# Changes to a minibinder against a winged helix-turn-helix regulator

The target is a winged helix-turn-helix transcriptional regulator from a Chthoniobacterales bacterium.

Target sequence: MKCIGPTITTADIKRWKDEVLFSPQLEEFAEFLGLVGNGTRLKIVFLLTEFKELCVCDLAEILDLSVSAVSQQLARLRTFGLLKSRRENQTIFYSIADTRNVKLLKGRFDRILEDHSAQ

Starting binder sequence: SYEERYYYLRQYLRQQLRNFIAANNDDDDDGDDRDDGFLDGDEDIIRFLSDVIEDFVQYFLSYLQ

Backbone model:
Amino acid sequence: MKCIGPTITTADIKRWKDEVLFSPQLEEFAEFLGLVGNGTRLKIVFLLTEFKELCVCDLAEILDLSVSAVSQQLARLRTFGLLKSRRENQTIFYSIADTRNVKLLKGRFDRILEDHSAQ
Amino acid sequence: SYEERYYYLRQYLRQQLRNFIAANNDDDDDGDDRDDGFLDGDEDIIRFLSDVIEDFVQYFLSYLQ
């Protein structure tokens, strides 16, 4: 019913926190899951791993979404650091940053593509 | 203890994923789905990202050793 207090030592608590719970890698991965745990954003990331770069109009056309809806999702991806961009005149082209979390994701995307197109 | 860390982290991250998906579904397009079989719905997303969680947990724990 009610916890009277922890049953583990203070040293055990500190070690678990320092080694696991407060690891920057775990925190970053959990935030990454929150970011790509959305159907639209996950599809954007998939498209950016399949095409080297795309502009917002490309993404909107492929996904059948408004430019505004895609722009909002790109802003979330950019804020987390998942996107690279380059400007060519008045157009911004987005590409996916080559991070470890993206490499994990791309590996699973590649397996899906192999299963569908393997002949 | 390795096995305990593995199962705890996997369960923790899978629960975070479910929470994130529930929160992220504020995005409207609740129209009935033309299910083309590619990431079309919460369970497809959960299944796919659960595999990514497995890959991360194995990587992460190998660096903690």

None of these binders has been made or assayed, so all structures and effects on binding are predictions.

## Round 1: R5L+L13A+N24V

Predicted binding is far weaker than for the starting design, which remains the reference. In the binder's first helix, R5 originally lies against target W16, L13 against L26, F29, A30 and L33, and N24 hydrogen-bonds to target R41 and the backbone of G34 and G37. The variant cannot be placed reliably, but alanine probably leaves a gap, and valine's side chain cannot form hydrogen bonds.

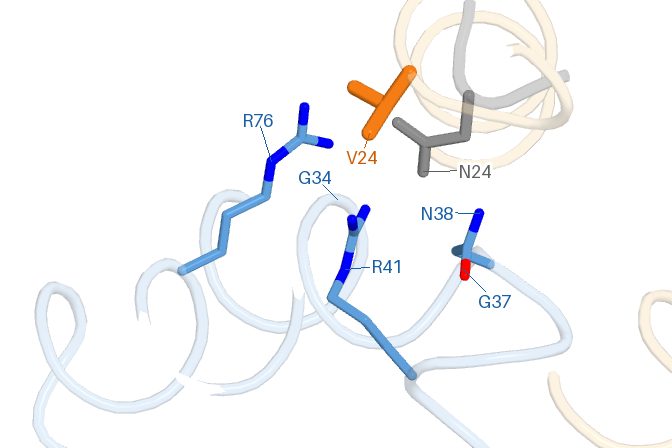
N24V laid onto the reference pose, with the old side chain gray, the new one orange and target G34, G37, N38 and R41 blue. In every panel, a dashed line is a polar contact in that particular model; the discussion ignores those that don't recur across predictions.

## Round 2: L17F+F56V+Y59R

Predicted affinity falls sharply. Binder L17 only grazes the target, whereas on the second helix F56 rests on target L26, F29 and L104, and Y59 hydrogen-bonds to target R100. No dependable model of the complex emerges. Valine may underfill the hydrophobic site, and arginine may be repelled by R100.

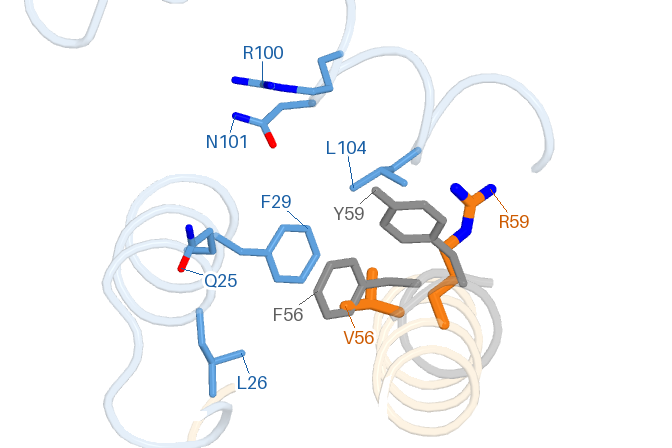
F56V+Y59R beside target L26, F29, R100 and L104.

## Round 3: Y8R+L13F

This pair is predicted to improve binding, and the variant becomes the reference. Binder R8 keeps the tyrosine's contact with target W16 but loses L21. F13 meets the same target residues as leucine did: L26, F29, A30 and L33. Its larger ring may fill that nonpolar patch better, although neither change is tried alone.

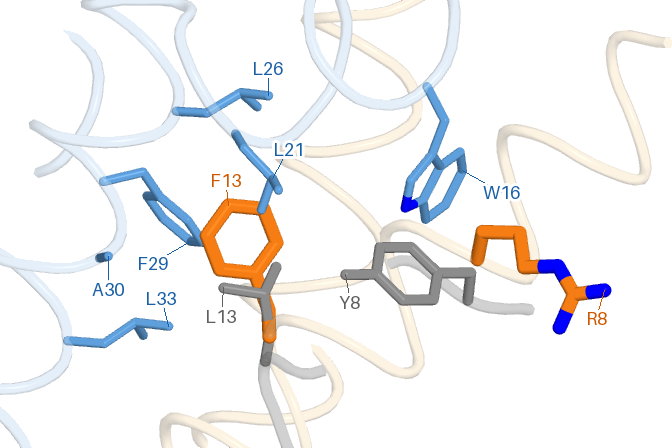
Y8R+L13F with target W16, L21, L26, F29, A30 and L33.

## Round 4: L17K+D55E+F56Y

The variant is expected to be a much weaker binder, and its position on the target is uncertain. In the reference, binder D55 forms a salt bridge with target R108, and F56 sits among nonpolar side chains. Tyrosine may bury an unpaired hydroxyl there, glutamate may shift the bridge, and lysine brings charge near target G37.

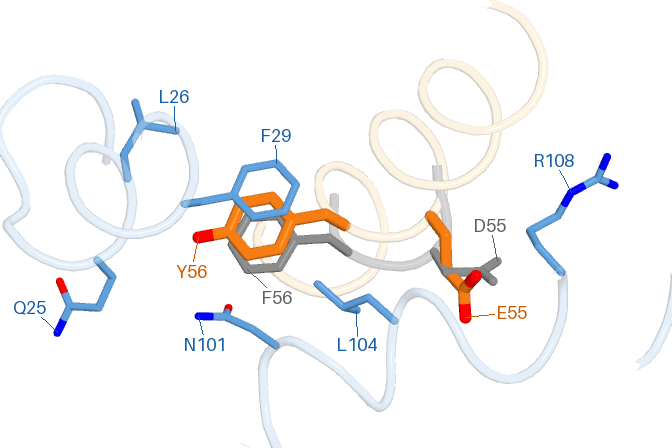
D55E+F56Y near target L26, F29, L104 and R108.

## Round 5: L9Y+D51S+D55W

These changes are predicted to impair binding severely. Binder Y9 stays on target L26 and trades contact with V20 for a hydrogen bond to E19. On the second helix, both salt bridges to target R108 disappear: S51 offers a hydrogen bond instead, and W55 hardly reaches it. The lost charge pairing plausibly outweighs the new neutral bonds.

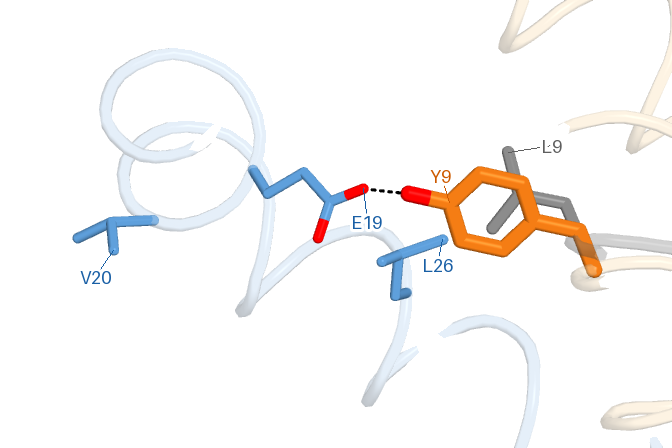
L9Y with target E19, V20 and L26.

## Round 6: F13V+F20S+F56L

A large drop in affinity is predicted, with no trustworthy binding geometry. In the reference, these binder phenylalanines cover the target from L26 to G34, with F20 on A30, L33 and G34. Each replacement is smaller, and serine is also polar, so much of that hydrophobic cover is probably lost.

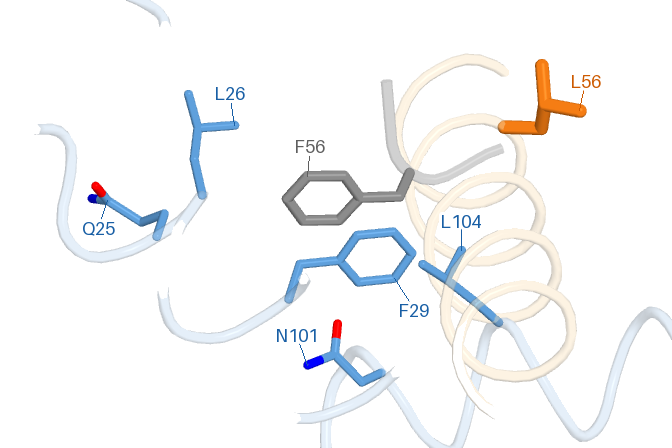
F56L laid onto the reference pose, near target L26, F29 and L104.

## Round 7: R5H+L39G

The pair is predicted to be highly damaging. Binder H5 lies against target W16 in place of arginine's salt bridge to E19. In the binder's loop, glycine gives up leucine's contact with target L42, and neighbouring F38 leaves target F46 and I112. A side chain at position 39 may therefore help seat the loop.

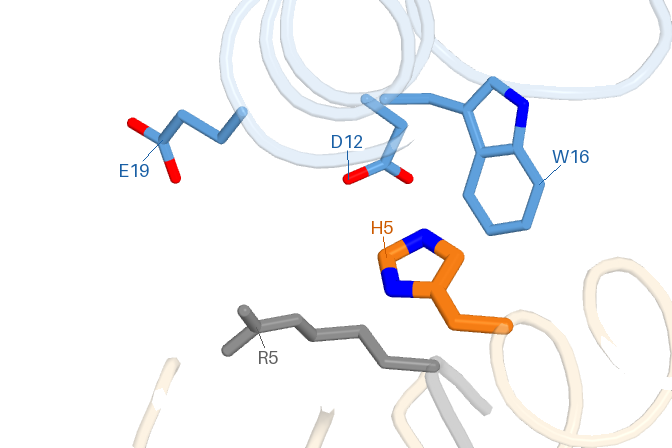
R5H with target D12, W16 and E19.

## Round 8: N24T+F48Y

Predicted binding is much weaker. Binder T24 still touches target N38 but lacks asparagine's hydrogen bond to the G37 backbone. On the second helix, Y48 keeps phenylalanine's contacts with target L42, L105, R108, F109 and I112 and adds a hydrogen bond to the L105 backbone. That bond may not repay the cost of burying a hydroxyl, or the loss at position 24 may dominate.

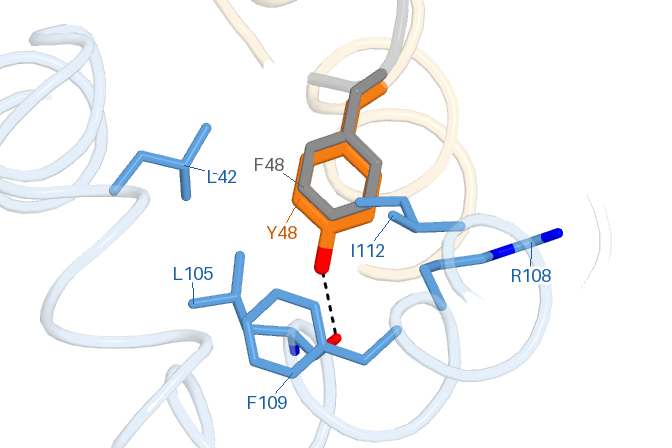
F48Y among target L42, L105, R108, F109 and I112.

## Round 9: L39R+L49Q

Predicted affinity falls steeply. The reference sets loop residue L39 against target L42 and second-helix L49 against target V36. The variant has no reliable placement, but charged and polar side chains would be poor partners for those aliphatic surfaces.

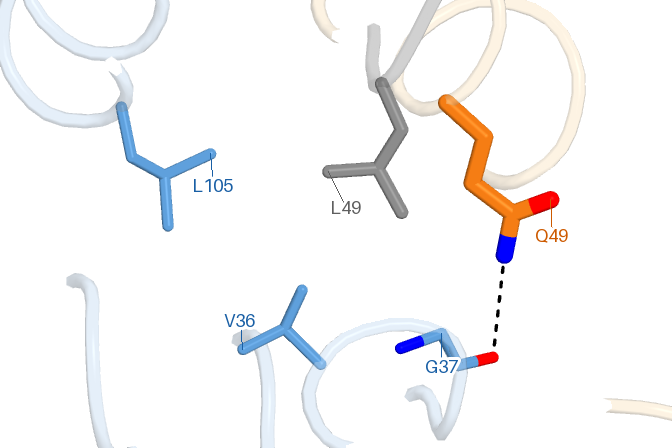
L49Q near target V36, G37 and L105.

## Round 10: F20Y+L49I+Y59I

This combination is predicted to impair binding greatly. Binder Y20 keeps target L33 and G34 but loses A30, and I49 touches target L42 instead of V36. I59 gives up tyrosine's contact with target R100 and only brushes L104. Side-chain shape seems to matter even where the chemistry changes little.

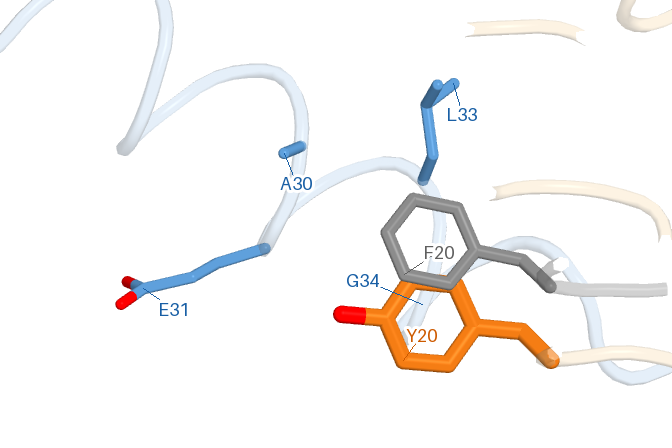
F20Y beside target A30, E31, L33 and G34.

## Round 11: I21T+D51Q+V52I

A far weaker binder is expected. Its T21 nearly loses isoleucine's contact with target G37, and Q51 lies along target R108 without the former salt bridge. I52 adds target L104 to valine's contacts with F29, L105 and R108, but any benefit appears too small to offset the losses.

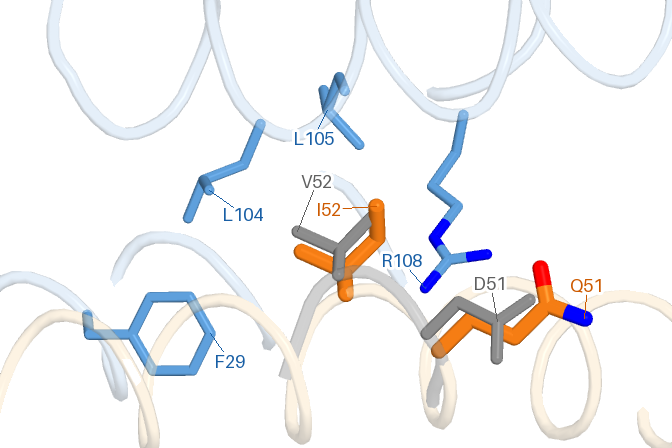
D51Q+V52I with target F29, L104, L105 and R108.

## Round 12: L9H+F38M+D51L

Together these changes are predicted to be very damaging. Binder H9 retains target L26 but not V20, and M38 makes no lasting contact where phenylalanine lay on target F46 and I112. L51 still touches target R108 but cannot pair with its charge. Both hydrophobic and electrostatic losses may contribute.

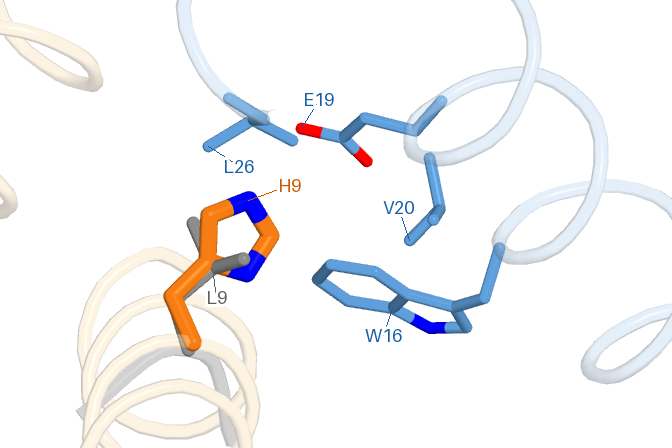
L9H near target W16, E19, V20 and L26.

## Round 13: F48H+L49V+D51Y

Predicted binding weakens greatly. Of the broad target site that binder F48 occupies, H48 reaches only I112, suggesting that a smaller, polar ring suits it poorly. V49 maintains the contact with target V36, while Y51 stays against target R108 without a salt bridge.

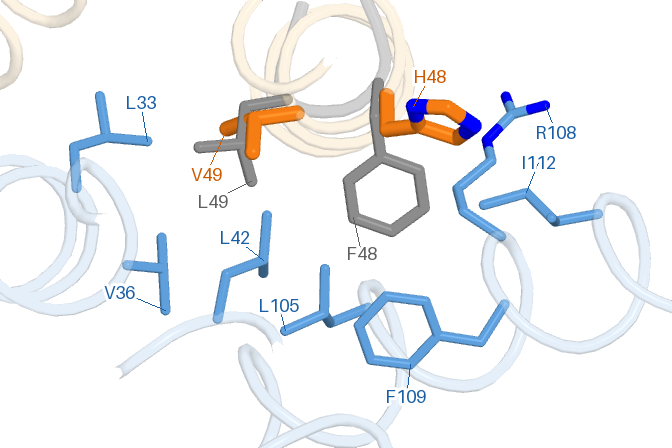
F48H+L49V among target V36, L42, L105, R108, F109 and I112.

## Round 14: F48L+L49Q

Predicted affinity is far below that of the reference, and the bound arrangement is unresolved. Leucine at binder position 48 is hydrophobic but may be too small to span target L42, L105 and F109. Glutamine again brings a polar group to the position facing target V36, as in round 9, so the loss cannot be assigned to F48L alone.

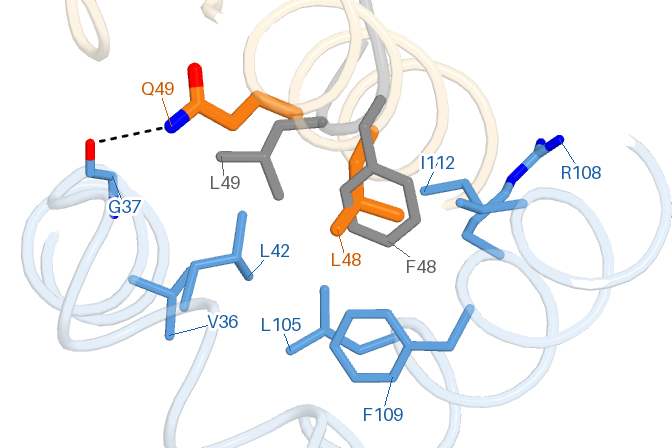
F48L+L49Q with target V36, L42, L105, F109 and I112.

## Round 15: V52M+D55E+F60H

The set is predicted to weaken binding substantially. Binder M52 gains target F32 and L104 but leaves R108, and E55 moves the salt bridge from target R108 to R111. H60 keeps only L26 of phenylalanine's target partners S23, Q25 and L26. Withdrawal from R108 and thinner packing near the helix end are both plausible causes.

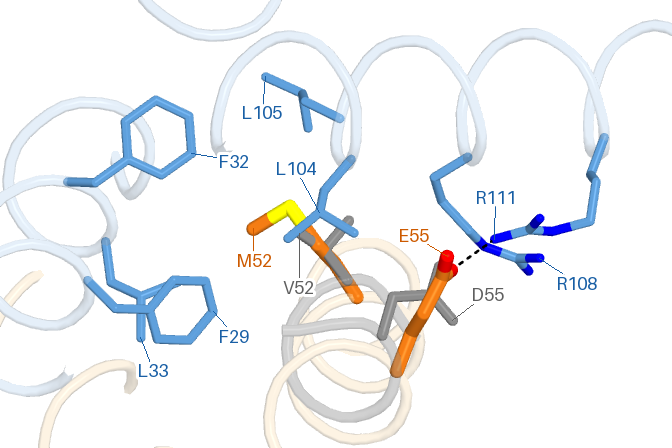
V52M+D55E near target F29, F32, L104, R108 and R111.

## Round 16: I21S+I53Q+F56V

This variant is expected to bind far more weakly, and no convincing complex is modelled. In the reference, binder I21 rests on target G37, I53 on target F29 and L33, and F56 on target L26, F29 and L104. Smaller or more polar replacements probably erode this packing, especially around F29.

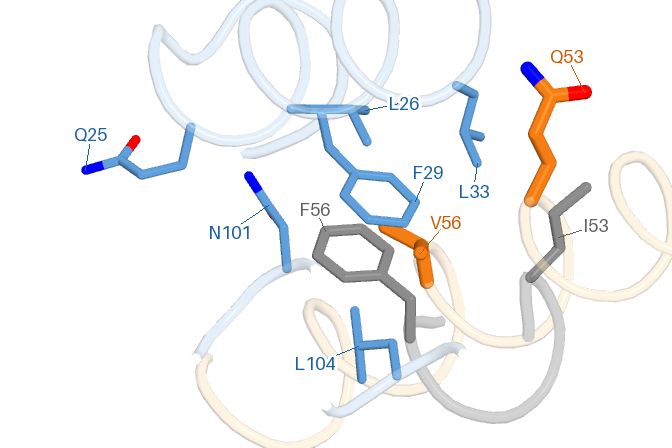
I53Q+F56V with target L26, F29, L33 and L104.

## Round 17: I21V+F38L+L39F

These changes are predicted to be advantageous and are carried into a new reference. Binder V21 preserves the contact with target G37, and L38 those with target F46 and I112. Where leucine reached only target L42, F39 also meets K43, F109 and I112.

Elsewhere, binder D27 gains a salt bridge to target R41, and N24 regains a hydrogen bond to the target G34 backbone that was lost in round 3. The wider reach of F39 is an attractive explanation, though no variant isolates it.

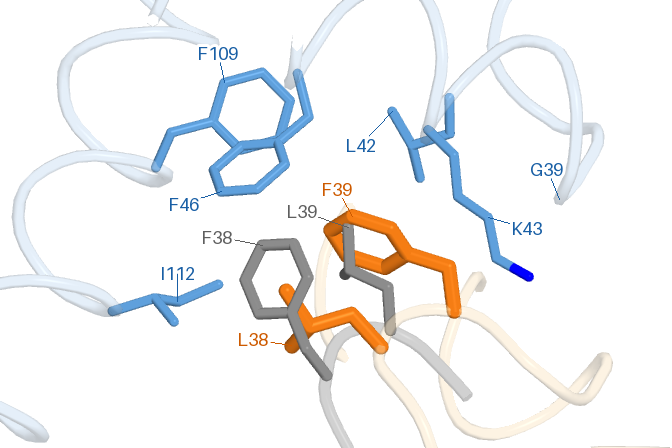
F38L+L39F against target L42, K43, F46, F109 and I112.

## Round 18: F20L+D29P+Y59W

Predicted binding is weaker than for the new reference. Binder L20 holds target L33 and G34 but loses A30. W59 touches target Q25 and R100 without tyrosine's hydrogen bond to R100. Loop position 29 has no stable contact before or after, although proline might reshape the chain near binder D27, whose bridge to target R41 disappears.

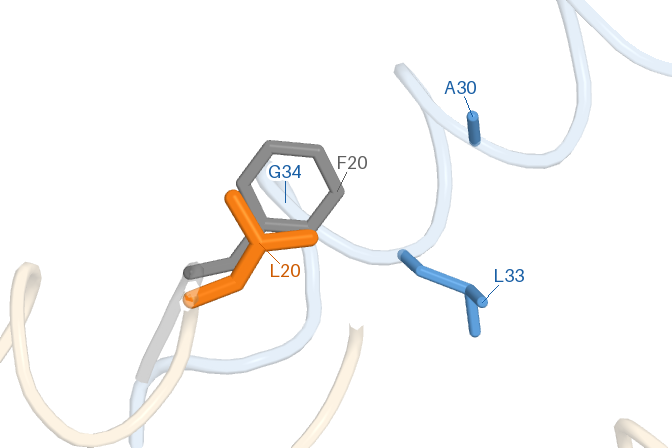
F20L beside target A30, L33 and G34.

## Round 19: R5M+F20L

Predicted affinity falls a long way. Binder M5 rests on target W16 and cannot replace arginine's salt bridge to E19, while L20 again misses target A30. The larger drop than in round 18 hints that the charge at position 5 matters, but the other changes in that round blur the comparison.

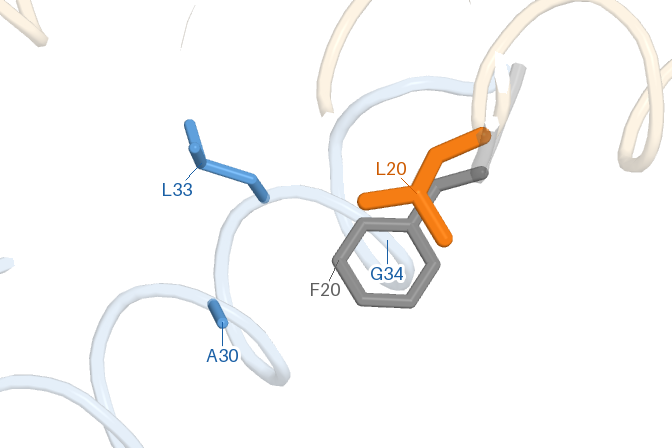
F20L with target A30, L33 and G34.

## The final design

The best design is the round 17 variant, which carries Y8R+L13F+I21V+F38L+L39F. It is predicted to bind far more strongly than the starting design, and its interface is modelled with confidence.

Final binder sequence: SYEERYYRLRQYFRQQLRNFVAANNDDDDDGDDRDDGLFDGDEDIIRFLSDVIEDFVQYFLSYLQ

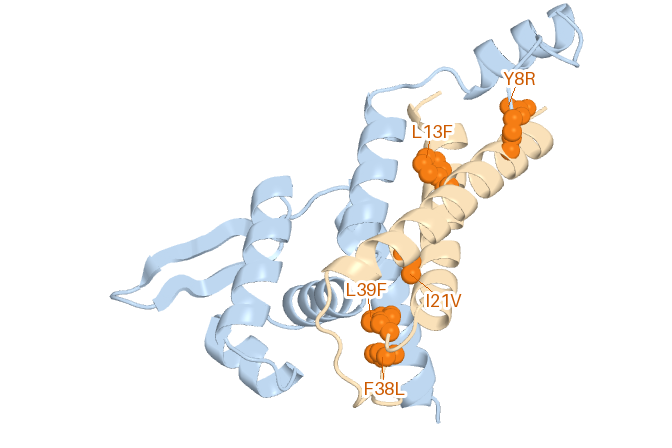
The final complex, with the target pale blue, the binder pale orange and side chains that differ from the start as orange spheres.

## What this target wants from a binder

The predictions favor broad hydrophobic cover, although changes always come in groups and individual preferences are inferred. Binder F13, F20, I53, F56 and F60 cover the target stretch from Q25 to G34. Binder F48 and loop residue F39 share target L42, F109 and I112, flanked by binder L38 and L49. Phenylalanine is favored at positions 13, 20, 39, 48, 56 and 60, while leucine suffices at 38 alongside F39, as does valine at 21.

Around this core, the predictions favor matched polar partners: arginine at binder position 5 for target E19, asparagine at 24 for the target backbone at G34 and G37, aspartate at 27 for target R41 and R76, aspartates at 51 and 55 beside target R108, and tyrosine at 59 for target R100.

They disfavor designs that shrink the core phenylalanines or give them hydroxyls, put polar residues at binder positions 39, 49 or 53, or remove the acids facing target R108. A new contact seldom brings stronger predicted binding when established ones are lost with it.